Substitutions in a minibinder against a Caudoviricetes minor tail protein

The target is a minor tail protein from Caudoviricetes.

Target sequence: MSITFQPGQQVEVYSGDNVLHPETLKPFWYRMVVTAGPFELNTGHEGYLVLGPGKPGPSFDQYCKAANGMRPVADVDPELAARYDAFRKWVGE

Starting minibinder sequence: MKIKRVIDATIDVDGVIIEERIVDEFEVKTKKDIKKVWKEVDSIVRSLPKNVTVPSEITISLYDDEGEKTVSVHVELNKDGDDGDN

Folding the sequences together gives this model.
């Protein structure tokens, strides 16, 4: 049984084996919040839309990620939680 | 007011890179109408894995009437490298 995630849940997403952190020179995990999912990818994995922490500008830039590159986190980043709430308000929920 | 939806696709057909851009404009009266346009984007994203069978990178973006990007989704499909999905 695969791990599932819920909208509003914060997660870490794997950078990829070939995407290296400039300081450590290793793959890394970065914090995102789930905005939608699950849905089936053509690899057979569950897919999710995820939103990152703040970026310059007001845009809600999201990415589609497979569950096998995602993991739950034990804590909540309050700024990312606020950004998720702002996204929900923008969508009209 | 007018909002714009831009779909940018980079498609790899047998090593040949093809770039496509689709621009749609929508006349909206209220913020609720923006929600409807975004809901359509969600439906598009959910259908992509079933309808796209070649290596591709797809970005769907919404721009407001001042030309500012408000929301986007980036999807990679049918790529080698399991962890490269964005």
């Amino acid at each position: 049984m695969s791990i599932t995630f819920q909208p509003g849940q914060q997660v870490e997403v794997y950078s990829g084996d070939n995407v290296l952190h400039p300081e450590t020179l290793k793959p890394f995990w970065y914090r995102m919040v789930v905005t939608a999912g699950p849905f089936e990818l053509n690899t057979g994995h569950e897919g999710y839309l995820v939103l990152g922490p703040g970026k310059p500008g007001p845009s809600f830039d999201q990415y589609c990620k497979a569950a096998n590159g995602m993991r739950p986190v034990a804590d909540v980043d309050p700024e990312l939680a606020a950004r998720y709430d702002a996204f929900r308000k923008w969508v009209g929920e | 007011m007018k909002i714009k939806r831009v779909i940018d696709a980079t498609i790899d057909v047998d090593g040949v890179i093809i770039e496509e851009r689709i621009v749609d404009e929508f006349e909206v009266k209220t913020k609720k109408d923006i929600k409807k346009v975004w809901k359509e984007v969600d439906s598009i994203v959910r259908s992509l894995p079933k309808n796209v069978t070649v290596p591709s990178e797809i970005t769907i973006s919404l721009y407001d009437d001042e030309g500012e990007k408000t929301v986007s989704v980036h999807v990679e499909l049918n790529k080698d490298g399991d962890d490269g999905d964005n």

All structures and binding outcomes here come from computed models of the complex, not from measurements.

(1) Problem: In the model, does D42A/V45D tighten or loosen the complex? Solution: It loosens it greatly, so the starting design remains the incumbent, the best so far. In the binder's first helix, V45 rests against target F39, while D42 only grazes target A36 and L49. The mutant cannot be placed reliably on the target. A charged side chain beside an aromatic ring is a plausible cause, though the two substitutions are not tested separately.

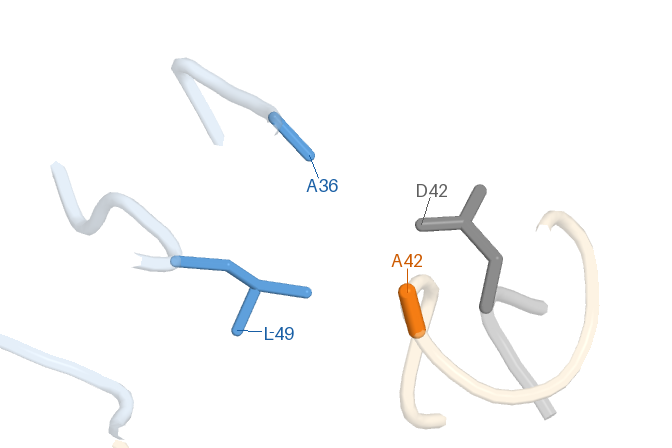
D42A overlaid on the incumbent's pose, with the old side chain gray, the new one orange, and target A36 and L49 blue. In every panel, a dashed line is a polar contact in that particular model; the text follows the consensus of the predictions, so the two can differ.

(2) Problem: Is V75A/N86G an upgrade over the incumbent? Solution: No, it is predicted to be a large downgrade, with no dependable binding arrangement. In the incumbent, V75 on the fourth strand lies against target C64, and terminal N86 brushes target K65. Alanine may leave too little hydrophobic bulk to support that strand, but the glycine could also contribute.

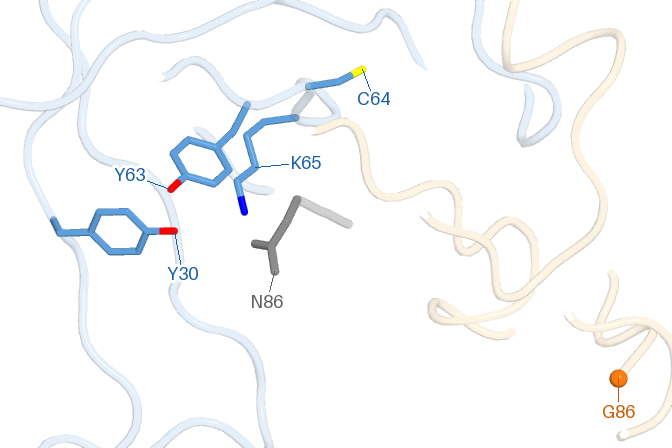
N86G overlaid on the incumbent's pose, with target Y30, Y63, C64 and K65.

(3) Problem: Is K69H/D83K expected to enhance or reduce affinity? Solution: It is expected to reduce it sharply. Both positions lie in binder loops: K69 touches target S59 and forms a salt bridge with target D61, while D83 has no consistent partner. Histidine is shorter than lysine and mostly uncharged, and D83K reverses a charge. With no trustworthy model of the bound mutant, the cause stays open.

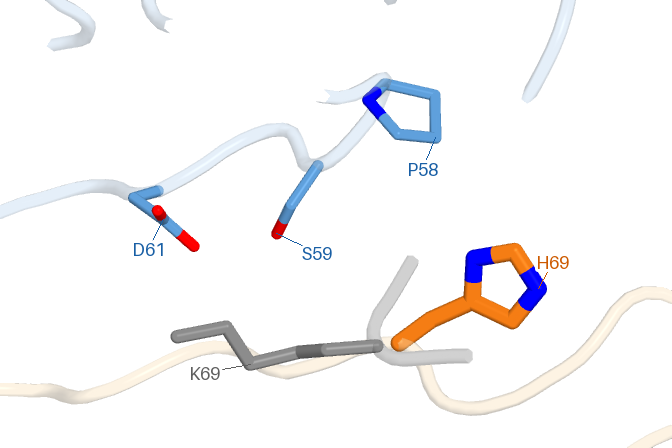
K69H overlaid on the incumbent's pose, with target P58, S59 and D61.

(4) Problem: What is the binding verdict on T70R? Solution: Favorable, with stronger predicted binding. On the binder's fourth strand, T70 makes a backbone hydrogen bond with target F60 and touches target W90. Arginine keeps both contacts and also reaches target P58, so its length probably helps. Binder I3, I34 and E68 gain contacts with target W90, V91 and P58, respectively, although binder W38 leaves target W90 and hydrogen bonds to target N42 are lost. This mutant becomes the incumbent.

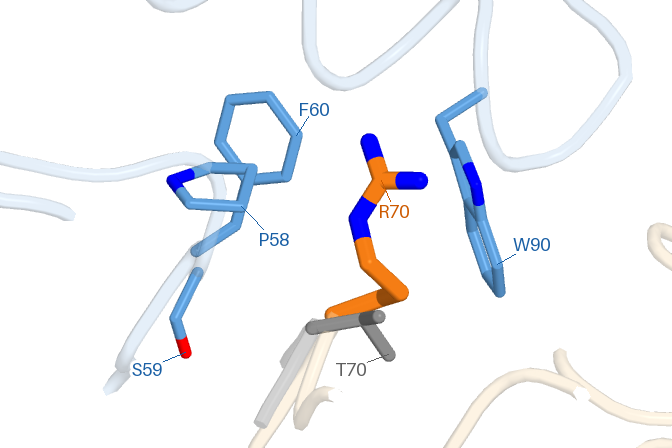
T70R with target P58, S59, F60 and W90.

(5) Problem: How does P49L/D85N affect affinity? Solution: Predicted affinity increases, and both substitutions are carried forward. Binder P49, in the first helix, touches target L41 and N42, whereas leucine settles against target F39, L41 and C64. Binder loop position 85 goes from no stable contact to grazing target K65. Binder R70 and N78 also gain hydrogen bonds to the target's P58 backbone and N42. Better coverage of a hydrophobic patch could explain the gain, but neither substitution is isolated.

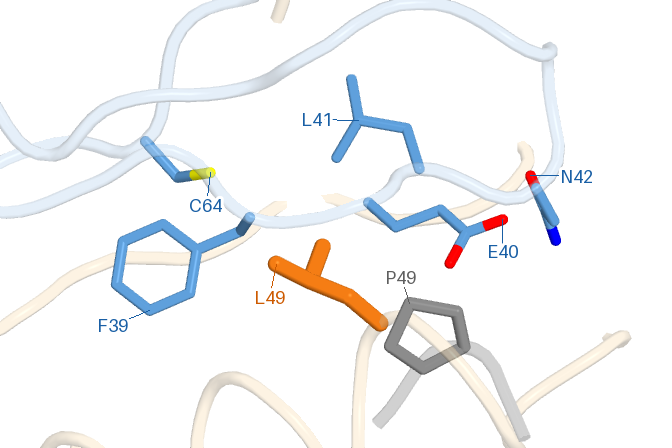
P49L with target F39, L41, N42 and C64.

(6) Problem: Does N85T reduce the binder's affinity? Solution: No, it leaves predicted affinity about as it is, and the incumbent stays. Asparagine in this binder loop skims target K65, and threonine adds equally faint contacts with target A66, N68 and G69. The salt bridge from binder K69 to target D61 disappears without evident cost, suggesting that it is dispensable here.

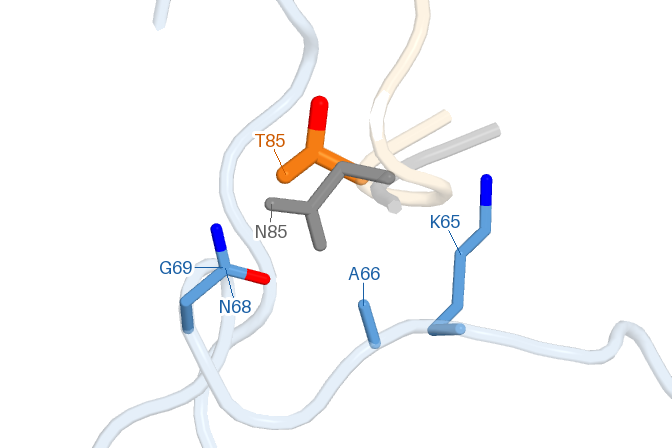
N85T with target K65, A66, N68 and G69.

(7) Problem: Does D83L tighten or loosen the modelled complex? Solution: Neither; modelled binding is essentially unchanged, and the substitution is not kept. The binder's loop aspartate brushes target N68, while leucine brushes target S15. A hydrophobic side chain usually pays off when buried, and this one seems to find little to bury itself against.

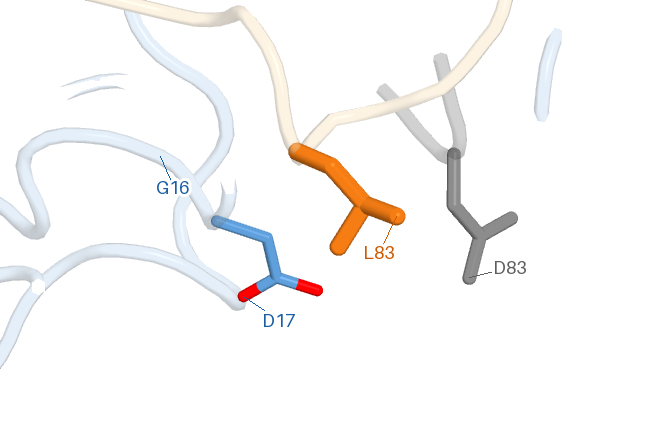
D83L with target G16 and D17, the incumbent overlaid on the mutant's pose.

(8) Problem: Is H74S an upgrade over the incumbent? Solution: No, it is a predicted sideways move, so H74 stays. At this position on the binder's fourth strand, both residues touch target Y63 and make backbone hydrogen bonds with target Q62 and C64. Binder S72 gains a hydrogen bond to target Q62. Strand pairing uses main-chain atoms, which may be why a small, neutral replacement is tolerated.

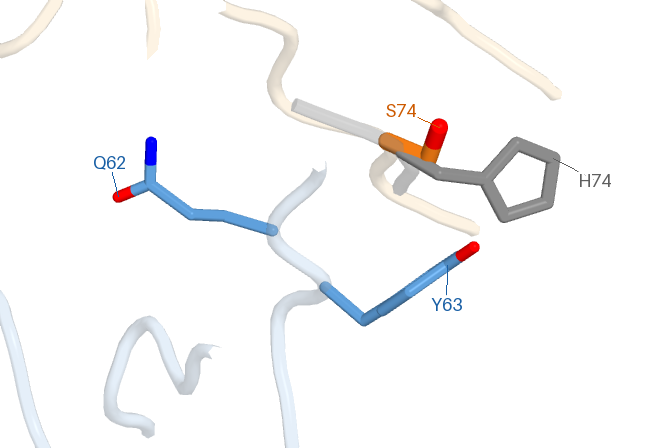
H74S with target Q62 and Y63.

(9) Problem: Is I34M/V75L expected to enhance or reduce affinity? Solution: It is expected to enhance it, and this mutant becomes the incumbent. In the binder's first helix, M34 meets target W90 and V91, as isoleucine does, while L75 makes less contact with target C64 than valine. Binder V71 gains packing against target F60, and binder S72 a hydrogen bond to target Q62. Binder K69 loses its salt bridge, and H74 its backbone bond with target C64. Flexible methionine and larger leucine may together seat the helix and strand better, but their shares are unknown.

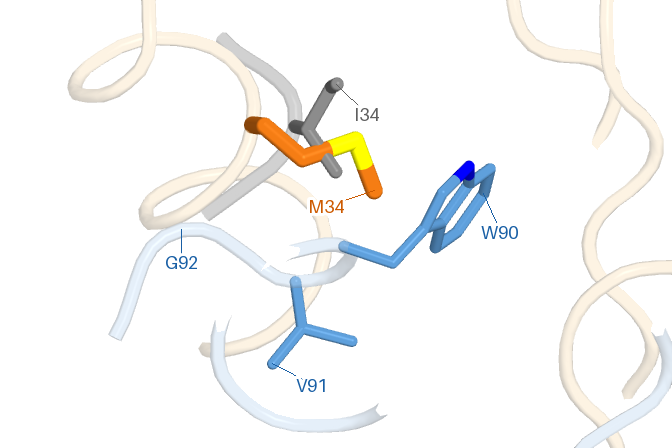
I34M with target W90, V91 and G92.

(10) Problem: What is the binding verdict on M34N/D83N? Solution: Unfavorable, with far weaker predicted binding. Binder N34 trades methionine's packing against target W90 and V91 for hydrogen bonds to their backbone. Binder D83 touches target G16 and bonds to the target's N18 backbone, whereas N83 merely grazes target S15 and V19. Binder I3 and V71 also lose contact with target W90 and F60, respectively. The new polar bonds apparently cannot repay these losses.

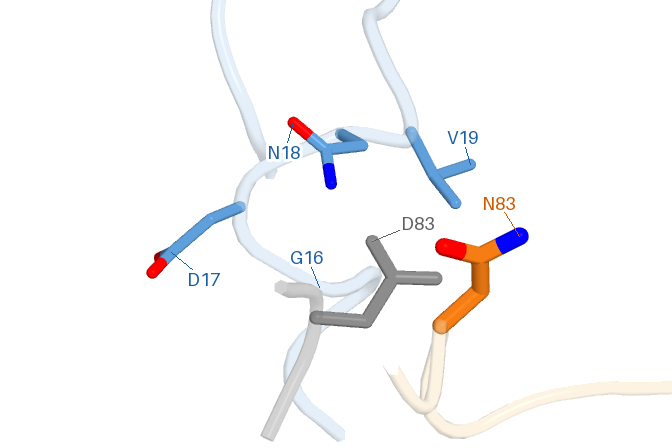
D83N with target G16, D17, N18 and V19.

(11) Problem: What effect does M34A/D64W have on affinity? Solution: Predicted affinity falls steeply, and no credible bound structure emerges. Alanine is probably too short to cover target W90 and V91 as binder M34 does. Binder loop residue D64 lies just within reach of target W90, so tryptophan there might crowd the site. Either substitution, or both, could be responsible.

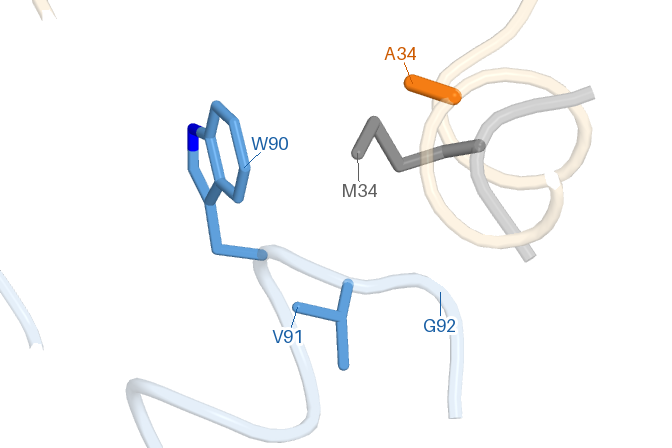
M34A overlaid on the incumbent's pose, with target W90, V91 and G92.

(12) Problem: Does T53L/V71D reduce affinity? Solution: No, computed affinity stays about level, and the incumbent holds. At binder loop position 53, leucine firms up a faint contact with target N42. On the fourth strand, V71 nestles among target F60, F87 and W90; aspartate keeps only the W90 packing but hydrogen-bonds to target Q62 and W90. Binder W38 gains contact with target Q62, and binder K69 regains its salt bridge. These gains may offset the lost hydrophobic contact.

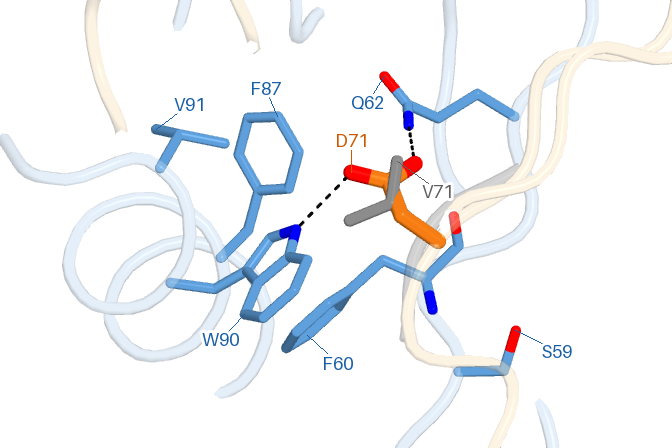
V71D with target F60, Q62, F87 and W90.

(13) Problem: In the model, does E68D/D83E tighten or loosen the complex? Solution: Neither, so the pair is left behind. Shortening binder E68 removes its contact with target P58. Lengthening binder D83 exchanges its contacts with target G16 and N18 for glancing ones with target K65 and G69. Both loop positions keep their charge, and their particular contacts appear to matter little.

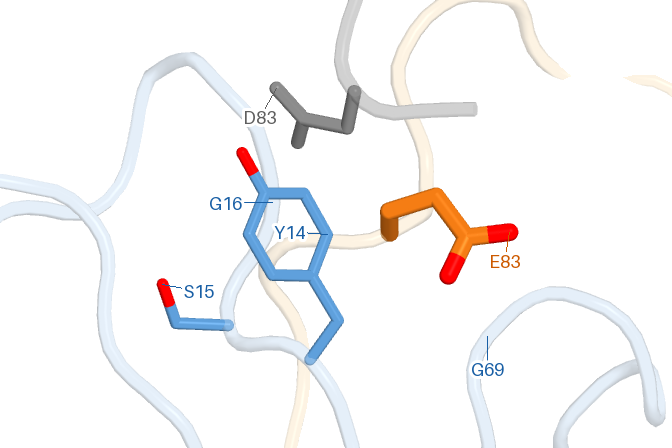
D83E with target Y14, S15, G16 and G69, the incumbent overlaid on the mutant's pose.

(14) Problem: Is R70I an upgrade over the incumbent? Solution: No, it is a predicted downgrade. Isoleucine preserves the binder strand's backbone bond with target F60 and its contact with target W90, but loses arginine's packing and hydrogen bond at target P58. Binder E68 also leaves P58, and binder S72 loses a hydrogen bond to target Q62. Like threonine, isoleucine is short and branched, which supports the inference that reach matters here.

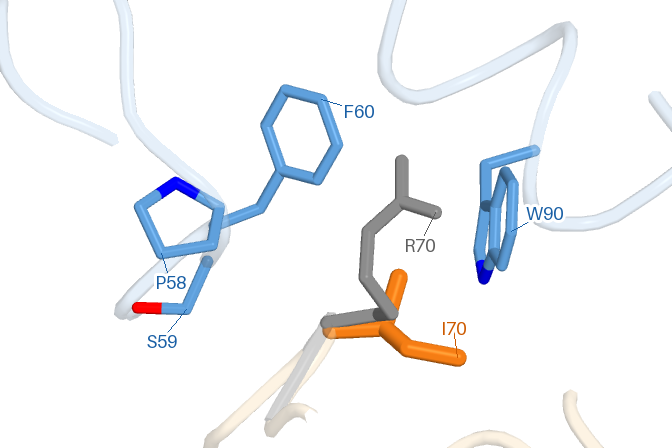
R70I with target P58, S59, F60 and W90.

(15) Problem: Is V73T/N86W expected to enhance or reduce affinity? Solution: It is expected to reduce it greatly. On the binder's fourth strand, T73 retains valine's contacts with target L49 and Q62 and adds a hydrogen bond to Q62. At the terminus, W86 loses asparagine's light contact with target C64 and K65. Binder S72 loses hydrogen bonds to target D61 and Q62, while binder W38, K39 and H74 gain contacts. These exchanges do not clearly explain so large a drop, though burying a hydroxyl beside target L49 may be costly.

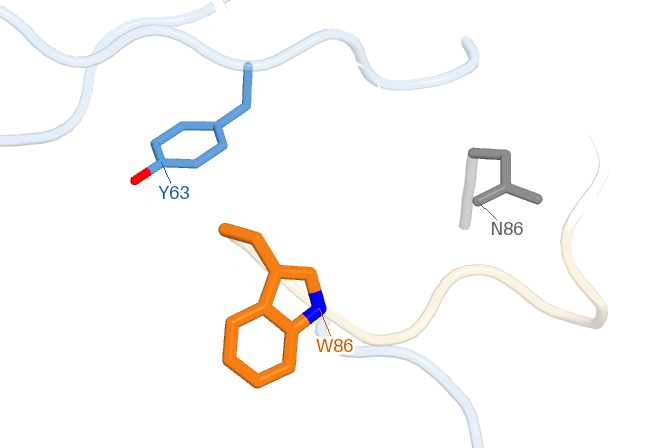
N86W with target Y63, the incumbent overlaid on the mutant's pose.

(16) Problem: What is the binding verdict on M34F/H74D? Solution: Unfavorable, with much weaker modelled binding. Binder F34 still meets target W90 and V91, and D74 keeps histidine's contacts with target Q62 and Y63. Binder K69 recovers its salt bridge, yet I3 and V71 lose their respective contacts with target W90 and F60, as in mutant 10. A rigid ring may disturb the neighboring packing, or the new charge may be unwelcome; the pair cannot distinguish these causes.

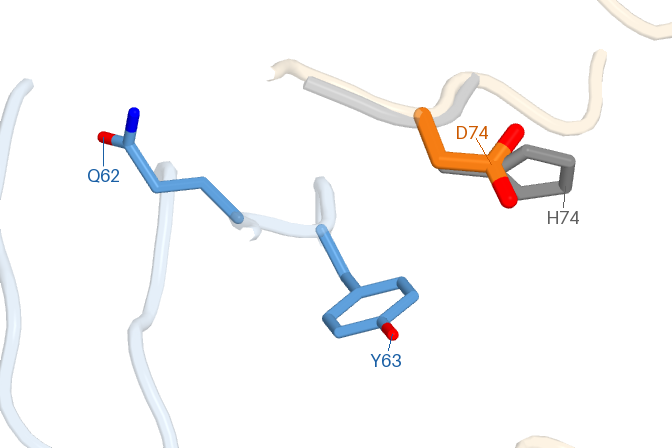
H74D with target Q62 and Y63.

The best design overall is mutant 9, which carries I34M/P49L/T70R/V75L/D85N. It is predicted to bind far better than the starting design, and its interface is modelled with confidence.

Final sequence: MKIKRVIDATIDVDGVIIEERIVDEFEVKTKKDMKKVWKEVDSIVRSLLKNVTVPSEITISLYDDEGEKRVSVHLELNKDGDDGNN

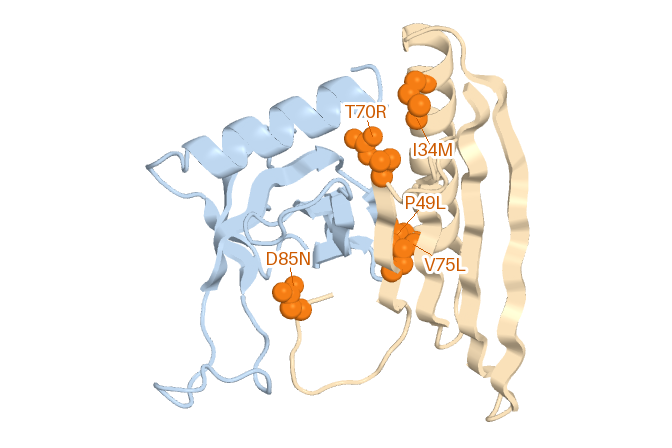
The final complex, with the target pale blue, the binder pale orange and side chains that differ from the start as orange spheres.

What does this target want from a binder? The predictions favor a strand, binder positions 70 to 74, that pairs with the backbone of target F60 and Q62. The clearest side-chain preference is at 70, where arginine reaches target P58 and outperforms threonine and isoleucine. Binder S72 supplies hydrogen bonds, V73 covers target L49, and position 74 accepts histidine or serine. Binder V71 sits among aromatic rings, although a hydrogen-bonding aspartate is tolerated alongside T53L.

The predictions also favor a helix covering two hydrophobic patches: binder M34 and W38 against target F87, W90 and V91, and binder V45 and L49 around target F39. Paired substitutions point, less certainly, to methionine at 34 and leucine at 49 and 75. With the same caution, they argue against tiny, polar or aromatic residues at 34, aspartate at 45, threonine at 73 and alanine at 75, as well as the combination K69H/D83K. Single substitutions at loop positions 83 and 85 bring no predicted gain, and a new hydrogen bond or salt bridge is no assurance of one.